Shaping a minibinder against a Lacticaseibacillus bacteriocin immunity protein

A tyrosine projects from a helix of the target, a bacteriocin immunity protein from Lacticaseibacillus, and a 74-residue helical minibinder gathers its side chains around it. All structures and binding outcomes described here are computed predictions, not measurements.

Target sequence: MDISKKLSEQQQSVSDLIHELYNCLAQADDPKTKDIRESLMRAYQHIGQRDPVVVANKLANYLHFTGYNEKIKFTESELELITQISQIGQHAGLNGSYRAWYGDKSQF

Starting binder: SREIVEKAVEKGLEYIDAGDDDGLEKLVEELVKSGLYDAFLELADKLAREGRDNELYKLARMAFNIYNKIKARQ

A model of the two together, with the target as the first chain:
Amino acid sequence: MDISKKLSEQQQSVSDLIHELYNCLAQADDPKTKDIRESLMRAYQHIGQRDPVVVANKLANYLHFTGYNEKIKFTESELELITQISQIGQHAGLNGSYRAWYGDKSQF
Amino acid sequence: SREIVEKAVEKGLEYIDAGDDDGLEKLVEELVKSGLYDAFLELADKLAREGRDNELYKLARMAFNIYNKIKARQ
Repeated sequence: MDISKKLSEQQQSVSDLIHELYNCLAQADDPKTKDIRESLMRAYQHIGQRDPVVVANKLANYLHFTGYNEKIKFTESELELITQISQIGQHAGLNGSYRAWYGDKSQF
Repeated sequence: SREIVEKAVEKGLEYIDAGDDDGLEKLVEELVKSGLYDAFLELADKLAREGRDNELYKLARMAFNIYNKIKARQ
């Protein structure tokens, strides 16, 4: 018997932020953000199977590193979304304490 | 040069080990302005290999914020 999957309130909150950030980046259609958009899509697809605070922490760390390394200039709206994701990730007390780092989409 | 990169990495680790956030931020600002990305990558890689994830992601956030501030003013 398959158990119907439902998102927790925090999984839904993180999912909504991921969705909004993805939409902003997709509208700009900048090829520099293709890998970021793929990572956002993977995180979105897997959020129901993951701890949302851990996903938010990993995603923020990835966005900070990749955004700087690839010289991506984000819009103010995108920066605000990245900040909100980062704030959720910091509330776990895990502020980057796991071993995922830049460029590794498989962490999502 | 490689000497410059190596000295920047060493200085970055010294600031990180001492908890000198002001010194680290000044160094990162210099790296961002000069485009010395190899020094940033080597420092980040060293932190990652040593399992210093908190320091690694603090460094990345610092560089990200400085970069976006500088580009907004240009």

That tyrosine is target Y68, ringed by binder V32, Y37, F40, A63 and Y67. The binder's fourth helix supplies most of the interface, with support from its second and third. Each design below makes one or more swaps in the working design, the best binder so far, and is compared with it.

Design 1. R61N replaces a fourth-helix arginine that rests against target H64. Where this swap is made, the binder's predicted affinity falls sharply. No reliable bound structure emerges, so the reason is an inference: asparagine may be too short to cover the histidine as arginine does. R61 stays.

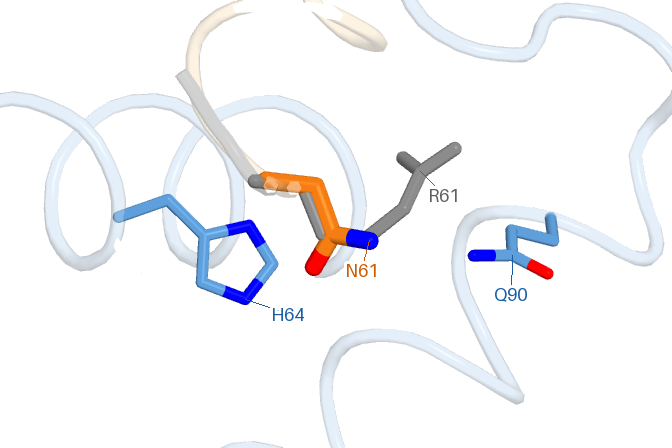
R61N laid onto the earlier pose near target H64 and Q90, with the old side chain gray, the new one orange and target residues blue. The close-ups each come from a single predicted structure, whose polar contacts are dashed; some don't hold up in repeat predictions, and the text doesn't count them.

Design 2. N68V alters a fourth-helix asparagine that hydrogen-bonds to the backbone of target F74 and touches target L79. The prediction places it below the working design. Its placement on the target is uncertain, but valine has no polar group to offer a backbone, which probably explains the loss. The swap is dropped.

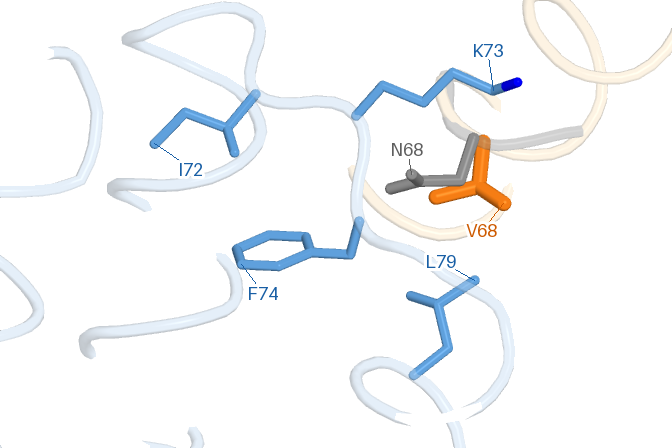
N68V superposed on the earlier pose, beside target I72, K73, F74 and L79.

Design 3. Y67V changes the neighboring tyrosine, which lies against target Y68 and K71 and hydrogen-bonds to that lysine's backbone. The swap greatly reduces predicted affinity for the target. No dependable complex results. A small, branched side chain presumably supplies neither the ring's broad surface nor the reach of its hydroxyl, and the tyrosine is kept.

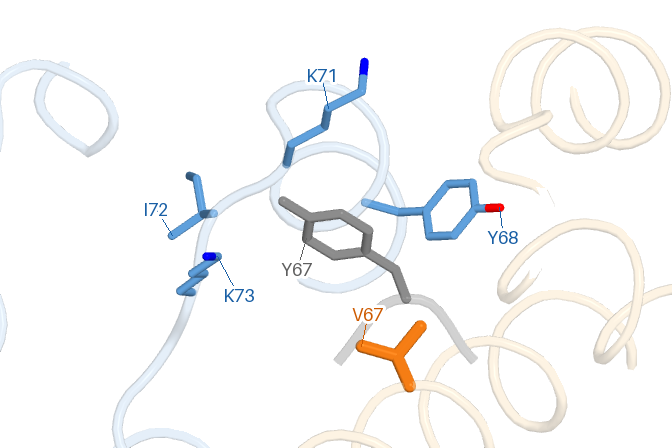
Y67V with target Y68, K71, I72 and K73.

Design 4. F64L exchanges a fourth-helix phenylalanine nestled among target H64, G67, F74, L79 and I82. With leucine here, modelled affinity drops steeply. The binding geometry is unresolved. Leucine is also hydrophobic, so this largely nonpolar pocket seems to require the size and flat shape of phenylalanine as well. F64 remains.

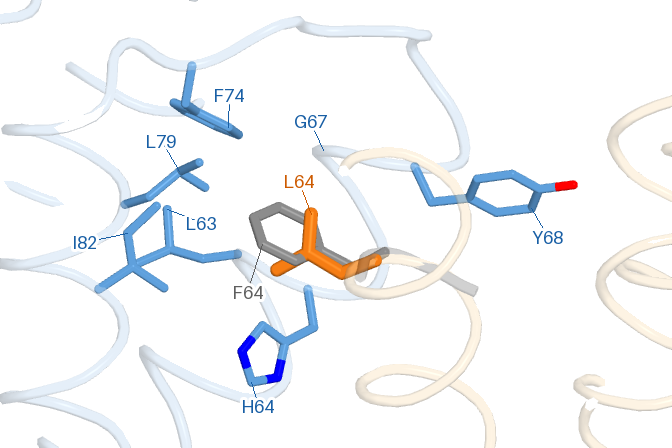
F64L placed on the earlier pose, among target H64, G67, F74, L79 and I82.

Design 5. N68Q adds a methylene to the asparagine that meets target L79 and the backbone of target F74. The prediction puts it far above the working design. Glutamine keeps those contacts and also hydrogen-bonds to the backbone of target I72, while binder N54 gains a hydrogen bond to target N95. An amide can both donate and accept hydrogen bonds, and the extra reach likely lets it pair more fully with the loop. N68Q is carried forward.

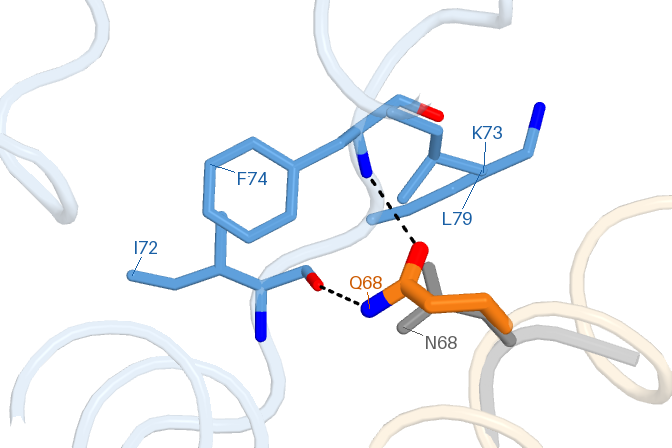
N68Q beside target I72, K73, F74 and L79.

Design 6. A63S+F64L changes the alanine against target Y68 together with the phenylalanine in the pocket around target F74. The pair strongly reduces expected affinity. No trustworthy structure is available to inspect. Since F64L was very damaging alone, it could account for this result, and the effect of serine is unknown. Neither swap is kept.

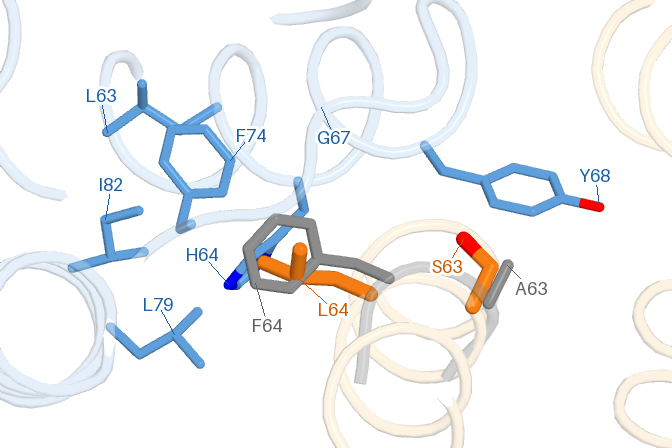
A63S+F64L laid onto the earlier pose, with target H64, Y68, F74, L79 and I82.

Design 7. A63Q puts a longer, polar side chain where the fourth-helix alanine touches target Y68. Where this swap is made, computed affinity falls a long way. The binder cannot be placed with confidence. Plausibly the target's ring sits so close to the helix that glutamine has no room. A63 stays.

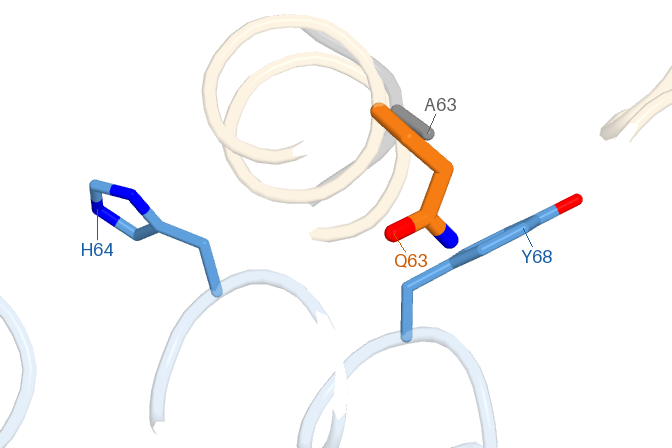
A63Q superposed on the earlier pose, near target H64 and Y68.

Design 8. A60F+K71I alters two fourth-helix residues, an alanine touching target F65 and a lysine lying against target K73. The prediction ranks the pair above the working design. Binder F60 now reaches target H64 and Y102 as well as F65, and binder I71 keeps the contact with K73. The ring may fill space among these aromatic residues, while removing a lysine may ease repulsion between like charges. The two effects cannot be separated here, and both swaps are carried forward.

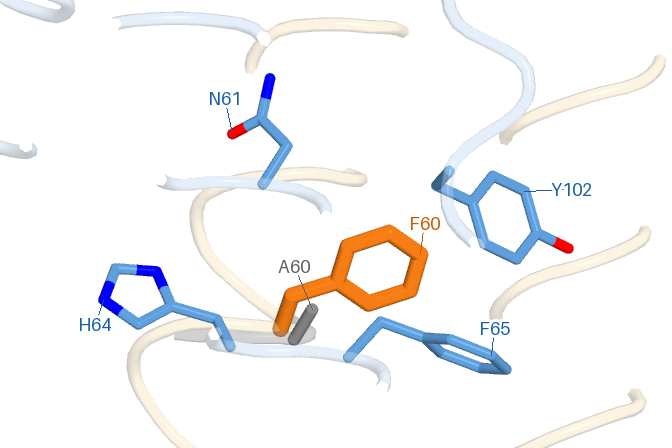
A60F among target N61, H64, F65 and Y102.

Design 9. N54Y+F60Y replaces an asparagine touching target N95 and adds a hydroxyl to the ring beside target H64, F65 and Y102. Together the swaps greatly reduce predicted affinity. The bound arrangement is uncertain. The hydroxyl at 60 might be buried without a partner, or tyrosine at 54 might crowd the target loop, so neither can be singled out. Both are discarded.

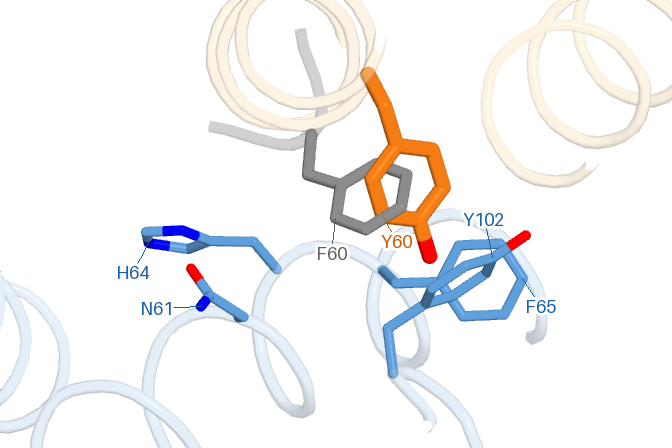
F60Y placed on the earlier pose, with target N61, H64, F65 and Y102.

Design 10. Y67E puts an acid in place of the tyrosine that contacts target Y68 and K71 and bonds to the latter's backbone. With glutamate here, expected affinity drops sharply. Glutamate still touches both residues and forms a salt bridge with the lysine, and binder D53 gains contacts with target L94, N95 and G96. The backbone hydrogen bond at K71 is lost, however. A charge pair, which must compete with water, apparently cannot make up for that bond and the aromatic ring. Y67 is retained.

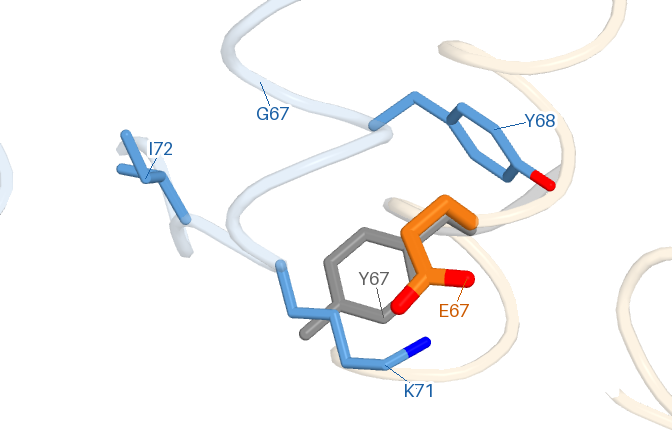
Y67E beside target G67, Y68, K71 and I72.

Design 11. F60K substitutes lysine for the ring lying among target H64, F65 and Y102. The prediction places it far below the working design. No convincing complex is obtained. Burying a charge is costly, and since both alanine and phenylalanine are accommodated here, the site probably prefers a nonpolar occupant. F60 stays.

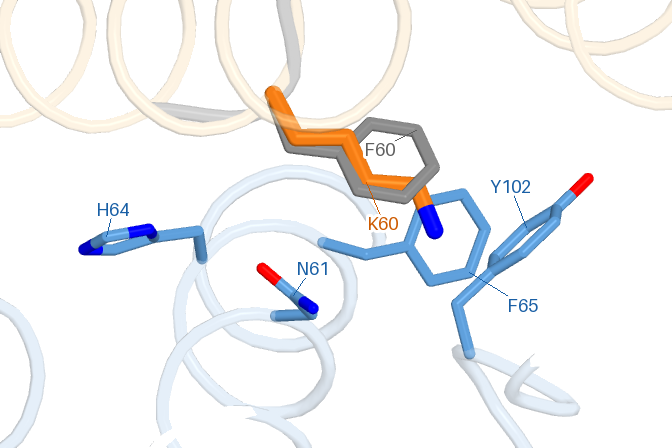
F60K laid onto the earlier pose, near target N61, H64, F65 and Y102.

Design 12. F64H sets a smaller, polar ring where phenylalanine meets target H64, G67, F74, L79 and I82. The swap severely reduces modelled affinity. Histidine no longer touches L79 or I82, and the binder shifts, separating its F40 from target F65 and its L56 from target Y102. Read alongside F64L, this suggests that the pocket needs a ring both large and hydrophobic. F64 is kept.

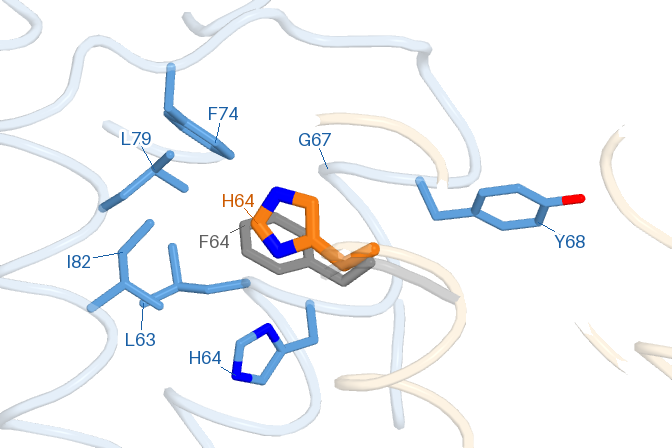
F64H among target H64, G67, F74, L79 and I82.

Design 13. Y57R replaces a fourth-helix tyrosine resting on target N61. Where this swap is made, predicted affinity falls steeply. Arginine still touches N61, but binder Y37 loses its packing against target N69, as does binder F40 against target F65. The local contact does not explain the loss, though the distant changes hint that tyrosine helps seat the binder. Y57 remains.

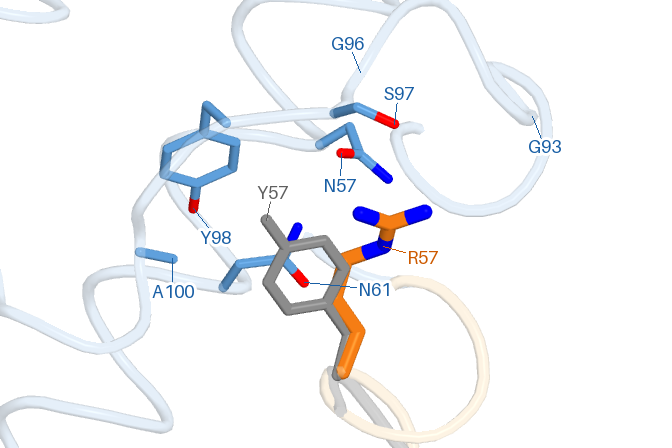
Y57R with target N57, N61, G96, S97, Y98 and A100.

Design 14. Y37Q+Q68N changes a third-helix tyrosine that touches target Y68 and hydrogen-bonds to target N69, and shortens the glutamine bonded to the backbone of target I72 and F74. The prediction sets the pair about level with the working design. Binder Q37 hydrogen-bonds to target N69, including its backbone, and to target K71. Binder N68 touches target L79 but makes neither backbone bond. A gain at one position may offset a loss at the other, and the working design is unchanged.

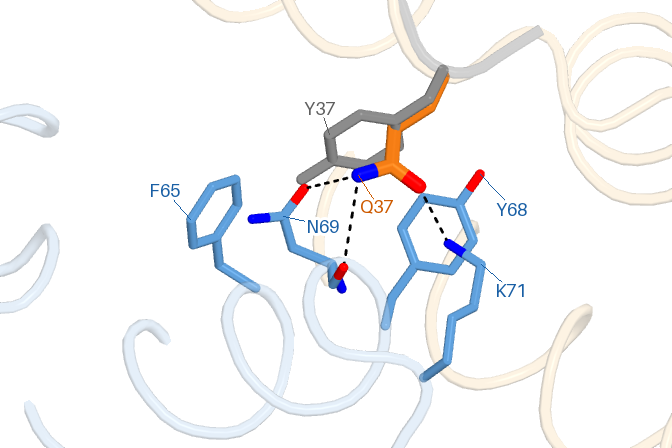
Y37Q, from the paired swap, beside target F65, Y68, N69 and K71.

Design 15. I71V trims a carbon from the isoleucine lying against target K73. The swap is roughly neutral with respect to predicted affinity. Valine holds the same contact, and binder D53 gains a hydrogen bond to the backbone of target G96 without evident benefit. The exact size of this nonpolar side chain seems to matter little. I71 stays.

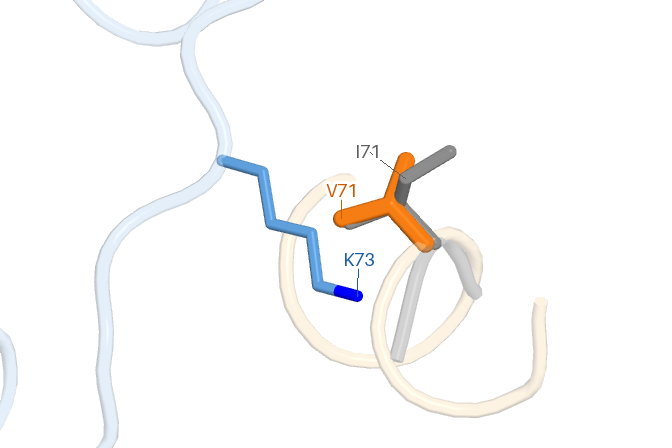
I71V next to target K73.

Design 16. Y37Q alone replaces the tyrosine against target Y68 and N69, leaving binder Q68 in place. Where this swap is made, predicted affinity climbs. Glutamine gives up the ring's packing, keeps a hydrogen bond to target N69 and adds one to its backbone. A flexible amide likely suits this polar spot better, and the result supports the idea that Q68N masks the benefit in design 14. Y37Q is adopted.

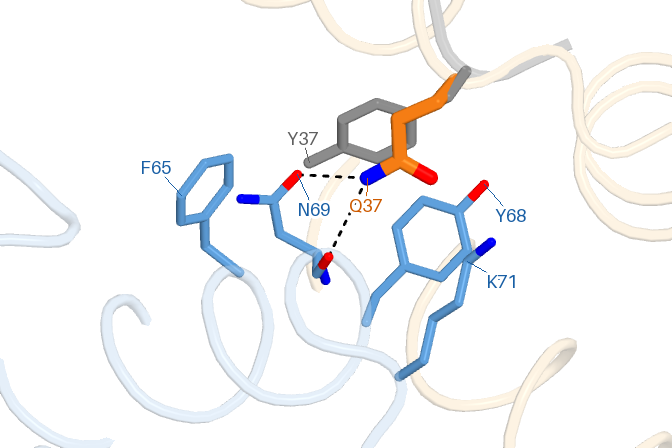
Y37Q with target F65, Y68, N69 and K71.

The best binder overall is design 16, which carries Y37Q+A60F+N68Q+K71I. It is predicted to bind far better than the starting sequence, and its interface is modelled with confidence.

Final binder: SREIVEKAVEKGLEYIDAGDDDGLEKLVEELVKSGLQDAFLELADKLAREGRDNELYKLFRMAFNIYQKIIARQ

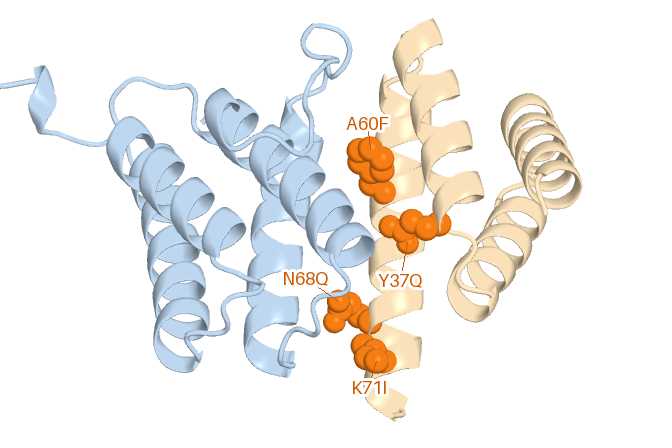
The final complex, with the target pale blue, the binder pale orange and the side chains that differ from the start as orange spheres.

Against this target, the predictions favor an aromatic face on the binder's fourth helix. Phenylalanine at 64 fills the pocket lined by target F74, L79 and I82, tyrosine at 67 covers target Y68 and bonds to the backbone of target K71, and tyrosine at 57 rests on target N61. Between these rings, the favored residues are a small alanine at 63 and a long arginine at 61. Phenylalanine at 60, among target H64, F65 and Y102, is favored in combination with isoleucine at 71, where valine serves about equally well.

Around this core, the predictions favor amides long enough to reach the target's backbone: glutamine at binder position 68 for target I72 and F74, and glutamine at 37 for target N69. They disfavor charged replacements for the rings at binder positions 57, 60 and 67, even when a salt bridge forms. They also disfavor smaller side chains at 61, 64, 67 and 68, and the bulk of a glutamine at 63.